Student: What is the starting design, and how does it sit on its target?

Tutor: It is an 83-residue helical minibinder for a DUF1018 domain-containing protein from Phnomibacter. Its structures and binding outcomes are all computed, so experiments might tell a different story.

Student: Here are the sequences.

Target: MATPPQKIDVILDILRITVRTFPHSPFAASLLQQYQERGFLTRKQLEGLMHKASKVHNMPEGKLATLQAIIQKMPVRQKSEAPVSAPIHEESLPVRIVIASILEKYPAHKRVLLFKAKYDTHTPLTKLELDELLRFYKLLVLKDSKP

Starting binder: SNNDEEIIAIAIFLLELQIKVRNGAGYDEIKSFANRIIRYLRRQGDDDDADDVSLEIKATDDADDLASFLMRLLRRKLRRLLS

Co-folded model of the target and the binder:
């Protein structure tokens, strides 16, 4: 058995309870992930955690008081390390959804069919092509949806 | 259907965000985009998610951190809608 830490991690306890209570909260999940990766949260992040945790019915009042005390001892600003992000620019699913939406209304649209062919051969769209696809959606689907 | 309209709306937000990140959008531009997402979420009745975006805006002053948060939120919502 590994030697446990000598002190109780109140921040981690509050994070676990909060995520358990709000399992679909992206804010709570992000704080837990960042805390597990870096071992700390910024003052502003802890203030946000305090706000979210205060909505948990069974949150021990002592834990919230301890969190408040931790926040008051912190410097006003603390630079955090950026978390490791998923690749933002490699999402094919949103592209496929938008292409399909346009082609459902305009199945013979040559430029969008070209984008579909690129997607079907696993060739990602360029930045300019993504801009163009978004413009086509706005022009052809949004403007045409209501006369 | 309403589910299809929501799927498309989330996909459009993801594409817009991807383009903004590739263009090097600063914090104020990403925050303005986040406020558009908040308004959409409140129209859909997703007040808990809208509140979470509001908390994240207050918790960070870094464009990359805010954009990464928005990507994770939107991707999670999209996956849930498609499941």
């Amino acid at each position: 058995m590994a030697t446990p830490p000598q002190k109780i991690d109140v921040i981690l306890d509050i994070l676990r309870i909060t995520v358990r209570t709000f399992p679909h909260s992206p804010f709570a999940a992000s704080l837990l992930q960042q805390y597990q990766e870096r071992g700390f949260l910024t003052r502003k992040q802890l203030e946000g955690l305090m706000h979210k945790a205060s909505k948990v019915h069974n949150m021990p009042e002592g834990k919230l008081a301890t969190l408040q005390a931790i926040i008051q001892k912190m410097p006003v600003r603390q630079k955090s390390e950026a978390p490791v992000s998923a690749p933002i620019h490699e999402e094919s699913l949103p592209v496929r959804i938008v292409i399909a939406s346009i082609l459902e209304k305009y199945p013979a649209h040559k430029r969008v069919l070209l984008f579909k062919a690129k997607y079907d051969t696993h060739t990602p769209l360029t930045k300019l092509e993504l801009d163009e696809l978004l413009r086509f959606y706005k022009l052809l689907v949004l403007k045409d949806s209501k006369p | 259907s309403n589910n299809d309209e929501e799927i498309i709306a989330i996909a459009i937000f993801l594409l817009e965000l991807q383009i903004k990140v590739r263009n090097g959008a600063g914090y104020d531009e990403i925050k303005s985009f986040a406020n558009r997402i908040i308004r959409y979420l409140r129209r859909q009745g997703d007040d808990d998610d809208a509140d979470d975006v509001s908390l994240e805006i207050k918790a960070t002053d870094d464009a990359d951190d805010l954009a990464s948060f928005l990507m994770r939120l939107l991707r999670r919502k999209l996956r849930r809608l498609l499941s």

Tutor: Binder helix 1 lies along a largely hydrophobic target surface that includes Pro94, Ile97, Val98, Leu134 and Tyr137. Helix 3 meets the target's Ser25 to Phe27, His51 and Lys52. Helix 4 reaches both regions. This design is the current lead until a variant beats it.

Student: What happens with E16P and D52E?

Tutor: Predicted binding is reduced, with no reliable pose. In the lead, binder Glu16 pairs with target Lys138, while binder Asp52 hydrogen-bonds to target Ser25 and the Phe27 backbone and pairs with Lys52. Proline may distort helix 1, and glutamate may overreach that polar site.

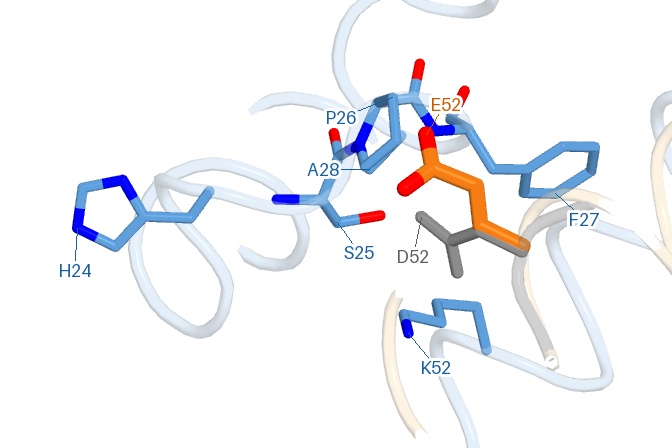
D52E laid onto the earlier pose near target Ser25, Phe27 and Lys52, with the old side chain gray, the new one orange and target residues blue. In every panel, a dashed line is a polar contact in that particular model; the text follows the consensus of the predictions, so the two can differ.

Student: And E16W with D52F?

Tutor: These are expected to hurt, and the placement is uncertain. Phenylalanine cannot supply the binder aspartate's hydrogen bonds or charge, though the bulky tryptophan could also be responsible.

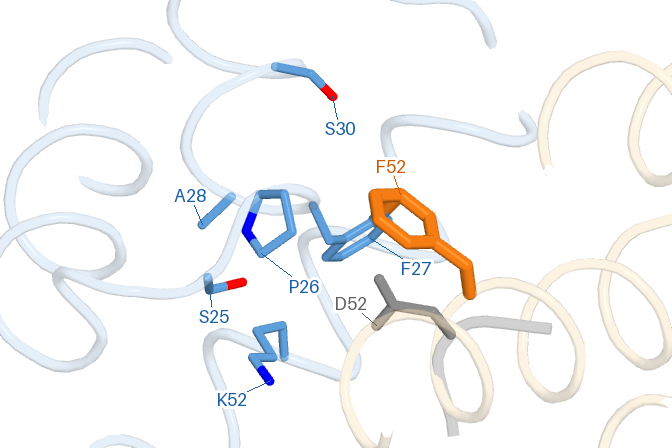
D52F with target Ser25, Pro26, Phe27 and Lys52.

Student: What about I12D, M71Y and R80T?

Tutor: They are predicted to weaken binding greatly, leaving no dependable pose. Binder Ile12 sits against target Val98, Leu134 and Tyr137, where a charge is probably costly. Binder Met71's contact with target Ile88 and Arg80's hydrogen bond to target His24 are also at stake.

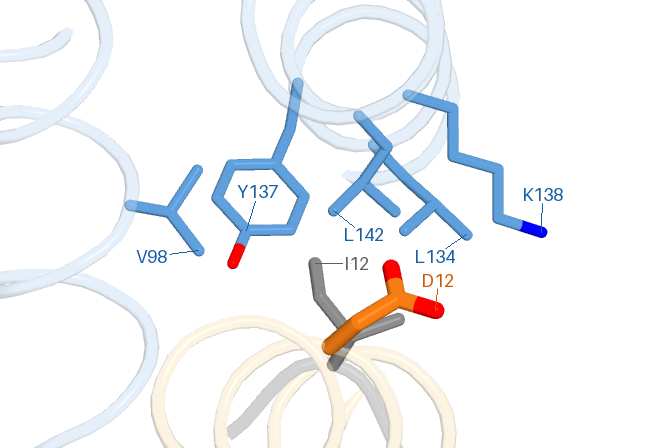
I12D with target Val98, Leu134 and Tyr137.

Student: How do N23Q, F69L and R72S fare?

Tutor: Predicted binding is reduced, and no clear pose emerges. Binder Asn23 and Arg72 hydrogen-bond to target Lys127 and Ser30, respectively, and binder Phe69 covers target Pro26 and Phe27. Smaller side chains may leave that patch underfilled.

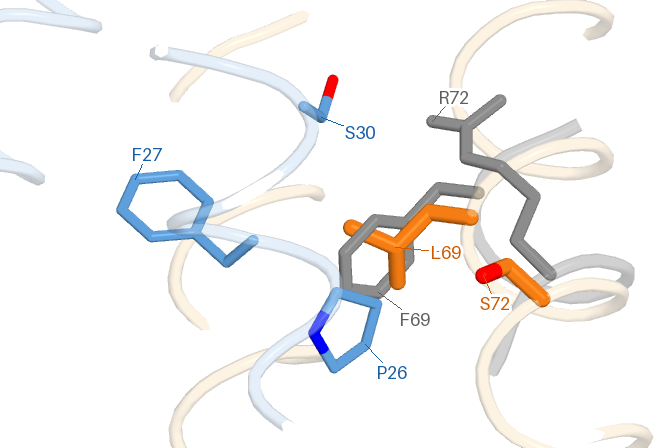
F69L and R72S with target Pro26, Phe27 and Ser30.

Student: What do L14S and D65E do?

Tutor: They are expected to enhance affinity greatly, and this variant becomes the current lead. Binder Asp65 only grazes target Pro83, whereas the longer glutamate hydrogen-bonds to target Gln34 and Gln45. Binder Ser14 still touches target Pro94. Elsewhere, binder Gln18 gains a hydrogen bond to target Glu91's backbone, while Glu16 loses its salt bridge. The glutamate's reach is a plausible cause, but neither mutation appears alone.

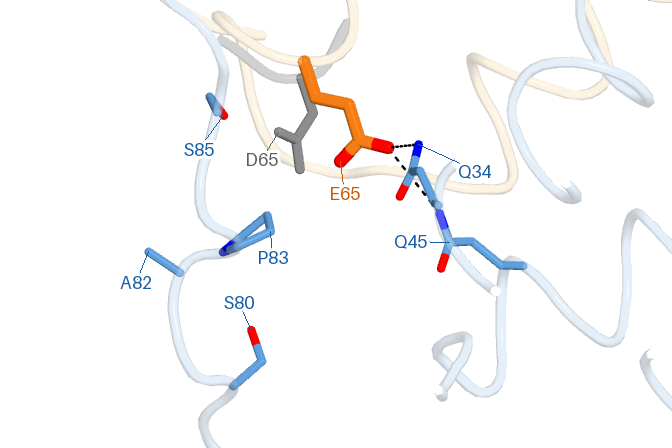
D65E with target Gln34, Gln45 and Pro83.

Student: What about I7V, D61Y and D62N?

Tutor: This set is predicted to weaken binding. Binder Val7 keeps the contact with target Ile97, and the loop aspartates had only marginal contacts to lose. Binder Ala59 and Leu82 slip off target Phe27 and Leu93, respectively, so the effect may be indirect.

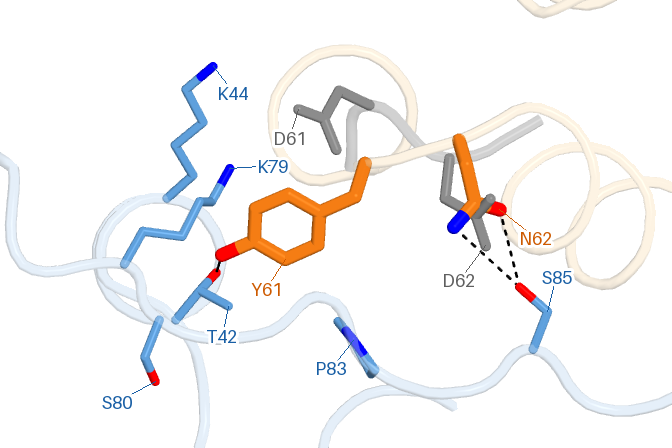
D61Y and D62N with target Lys44, Ser80 and Pro83.

Student: And A59M, L73F and L78F?

Tutor: Predicted binding is sharply reduced, without a trustworthy pose. In the lead, binder Ala59 fits against target Phe27 and Gln45, Leu73 against target Pro26, and Leu78 against target Leu93, Pro94 and Ile97. Each replacement is larger, so crowding is a reasonable guess.

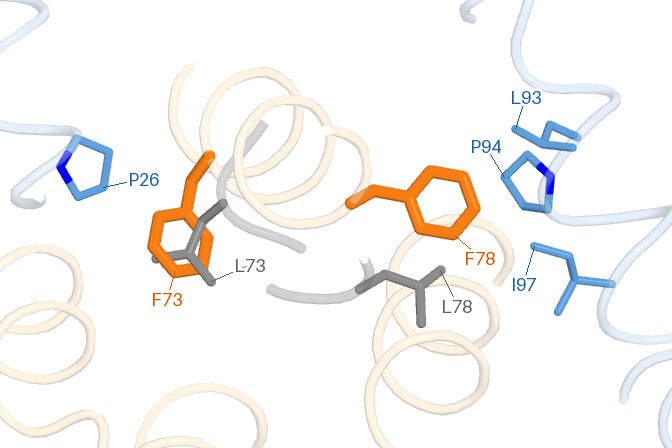
L78F and L73F with target Pro26, Leu93, Pro94 and Ile97.

Student: How about K58R with A67E?

Tutor: The pair is expected to hurt. Binder Arg58 brushes target Lys44 as the lysine does, and binder Glu67 loses alanine's faint contact with target Ile88. Such small changes don't explain the result.

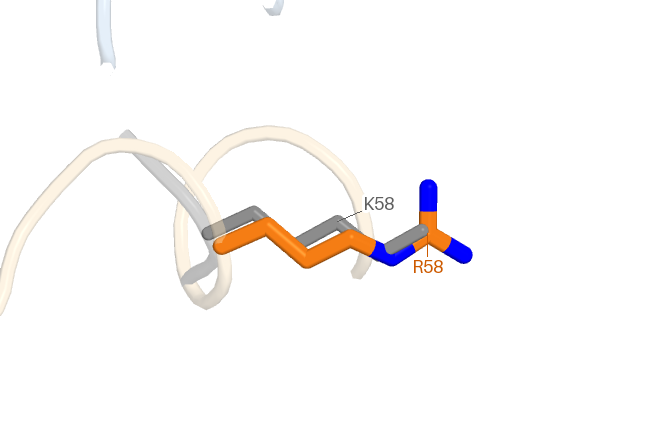
K58R, with no target residue close enough to draw.

Student: And K58Q with M71A?

Tutor: These are expected to reduce affinity. Binder Gln58 gains a backbone hydrogen bond to target His51, but Ala71 loses methionine's packing against target Ile88 and Glu91. The pose shifts, and binder Asp52 loses its bond to target Ser25. The methionine may help seat helix 4.

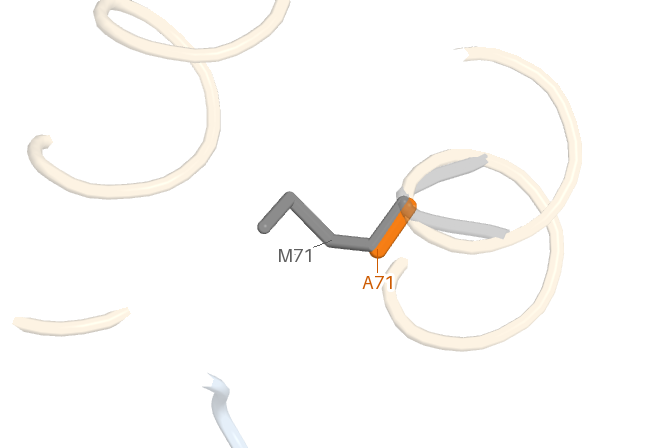
M71A, with the old binder laid onto the new pose and no target residue close enough to draw.

Student: What comes of I12V, A59E and M71S?

Tutor: Predicted binding is reduced. Binder Val12 keeps target Tyr137 but no longer reaches Val98 or Leu134, and binder Glu59 and Ser71 make no lasting contact. The pose moves, perhaps because hydrophobic packing thins at several places together.

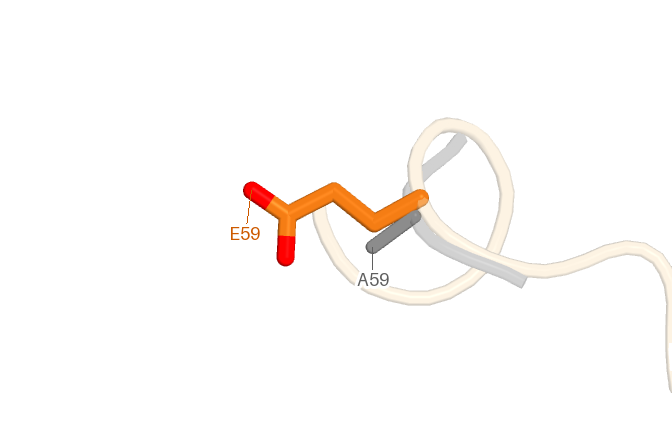
A59E, with the old binder laid onto the new pose and no target residue close enough to draw.

Student: What about A59N and L78F?

Tutor: They are predicted to weaken binding severely, and the pose is unresolved. Both enlarge a binder side chain that rests on the target, so either could spoil a close fit.

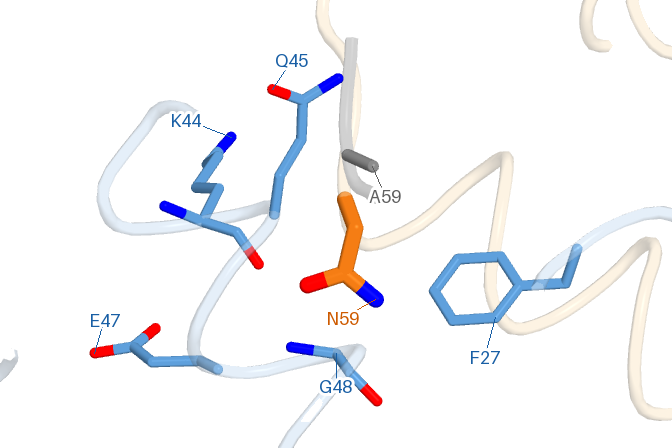
A59N with target Phe27, Gln45 and Gly48.

Student: How do D51W, L55Y and R76H fare?

Tutor: They are expected to hurt. Binder Asp51's salt bridge to target Lys55 disappears, as does binder Leu55's packing on target Phe27, His51 and Lys52. None of the new side chains holds a contact, suggesting that aromatic bulk is a poor substitute here.

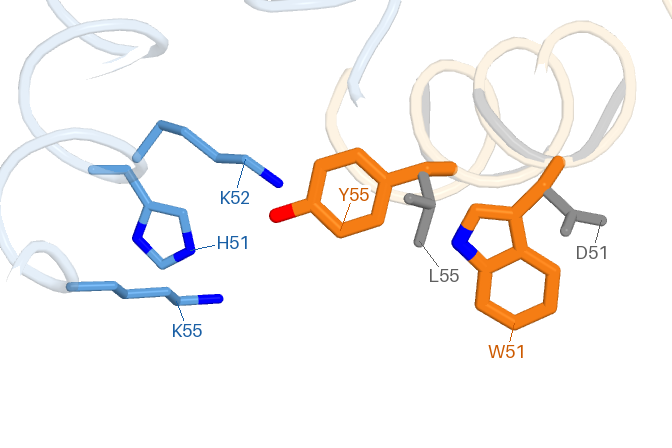
L55Y and D51W near target His51, Lys52 and Lys55, with the old binder laid onto the new pose.

Student: And E16L, R76E and L78H?

Tutor: Predicted binding is greatly reduced. Binder Glu76 gains a hydrogen bond to target His24, but binder Leu16 has no stable contact and His78 leaves target Leu93, Pro94 and Ile97. A polar ring probably suits that hydrophobic patch poorly.

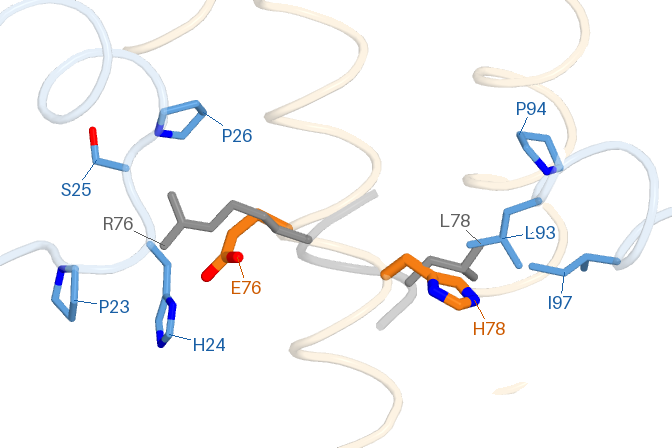
L78H and R76E with target His24, Leu93, Pro94 and Ile97.

Student: What happens with R22G, N23Q and L78F?

Tutor: These are expected to reduce affinity markedly, with no convincing pose. Binder Arg22 pairs with target Glu90, hydrogen-bonds to the Leu125 backbone and lies against Lys127 and Leu130. Glycine offers none of this and can loosen a helix. Still, every variant with L78F fares this badly, so the blame is unclear.

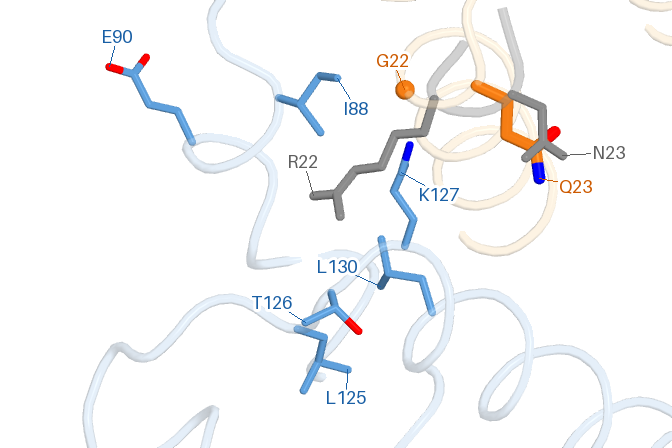
R22G and N23Q with target Glu90, Leu125, Lys127 and Leu130.

Student: What about D51E, R75V and R76Q?

Tutor: Predicted binding is improved, making this the current lead. Binder Asp51 pairs only with target Lys55, while the longer glutamate also pairs with target Lys52 and hydrogen-bonds to His51. That may outweigh binder Val75 losing arginine's salt bridge to target Glu91, which it still touches. Binder Gln76 gives up only glancing contacts.

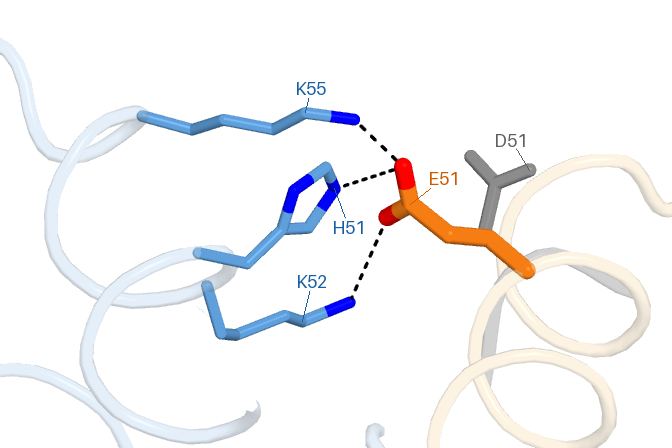
D51E with target His51, Lys52 and Lys55.

Student: And Q18M with D49N?

Tutor: They are predicted to strengthen binding, so both join the current lead. Binder Met18 trades glutamine's hydrogen bond to the target Glu91 backbone for packing on target Val95 and Leu130. Binder Leu15 shifts toward target Val95, and Met71 leaves target Ile88. Binder Asn49 stays peripheral, so methionine's hydrophobic fit seems the likelier cause.

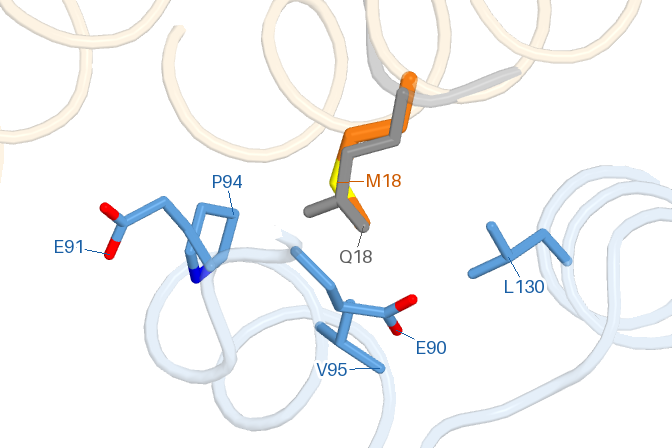
Q18M with target Glu91, Val95 and Leu130.

Student: How about L55A, L73V and L78K?

Tutor: These are expected to hurt considerably. Binder Lys78 forms a salt bridge with target Glu91 and keeps Leu93, but loses Pro94 and Ile97. Binder Ala55 loses target His51, while Val73 stays on target Pro26. The new charge pair apparently cannot repay the lost packing.

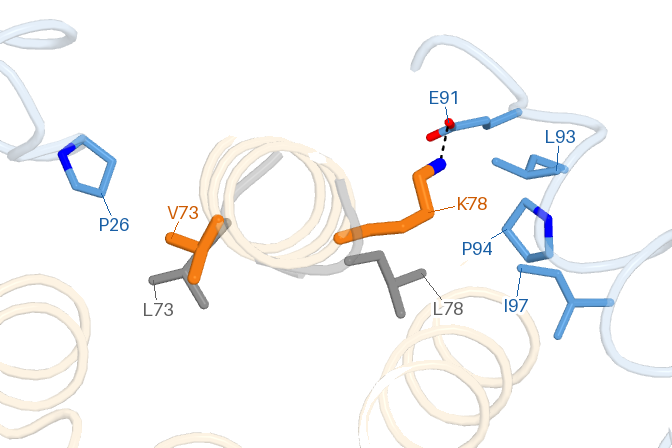
L78K and L73V with target Pro26, Glu91, Leu93, Pro94 and Ile97.

Student: What do E51H and R72A do?

Tutor: Predicted binding is reduced. The binder's new histidine hydrogen-bonds to target Lys55 but lacks glutamate's salt bridges. Binder Arg72 only skims target Ser30 in the lead, so losing the acid probably matters more.

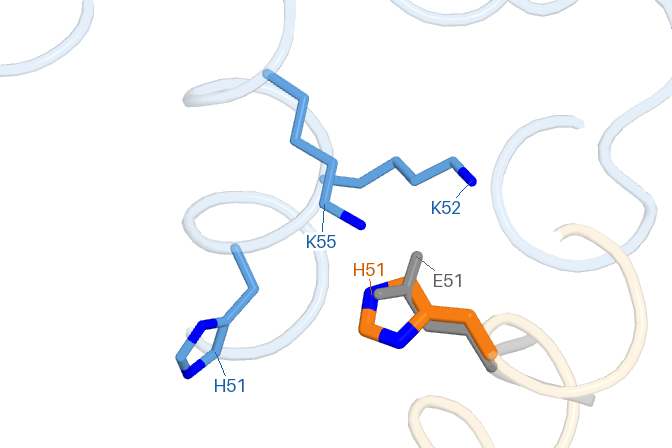
E51H with target His51, Lys52 and Lys55.

Student: And I8A, A11L and E51D?

Tutor: Predicted binding is essentially unchanged, and the current lead stays. Binder Ala8 loses target Ile97 and Val98 but keeps Tyr137 and gains Leu142. Binder Leu11 adds target Val98 and Tyr137 to its Pro94 and Ile97 contacts, while binder Asp51 makes no steady contact. The leucine may offset those losses.

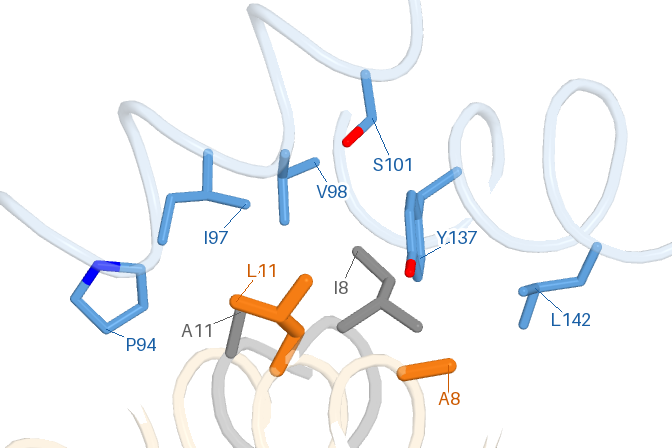
A11L and I8A with target Pro94, Ile97, Val98 and Tyr137.

Student: Which design is best overall?

Tutor: The one carrying L14S, Q18M, D49N, D51E, D65E, R75V and R76Q. Its predicted binding is greatly improved over the start, with a confidently modelled interface.

Final binder: SNNDEEIIAIAIFSLELMIKVRNGAGYDEIKSFANRIIRYLRRQGDDDNAEDVSLEIKATDDADELASFLMRLLVQKLRRLLS

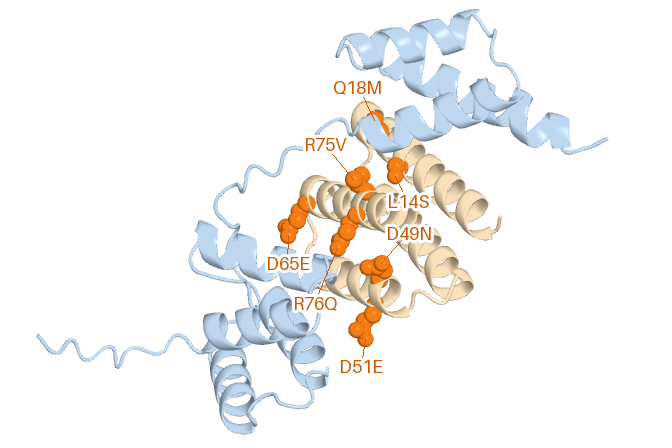
The final complex, with the target pale blue, the binder pale orange and side chains that differ from the start as orange spheres.

Student: So what does this target want from a binder?

Tutor: The predictions favor hydrophobic side chains along binder helix 1, with Ile12, Leu15, Met18 and Ile19 covering the target surface formed by Val95, Val98, Leu130 and Leu134. Binder positions 8 and 11 seem able to trade bulk. They also favor leucine at binder 78 against target Leu93, Pro94 and Ile97, and binder Leu55, a small Ala59 and Phe69 around target Phe27.

Among polar contacts, they favor binder Glu51 facing target Lys52 and Lys55, Asp52 by target Ser25, Glu65 reaching target Gln34, and Arg22 and Asn23 by target Glu90 and Lys127.

They disfavor aromatic or charged residues at binder 78, larger ones at 59, charge at 12, small ones at 71, and replacing the acids at 51 and 52 with rings. Because the mutations always come in groups, each single-position preference remains an inference.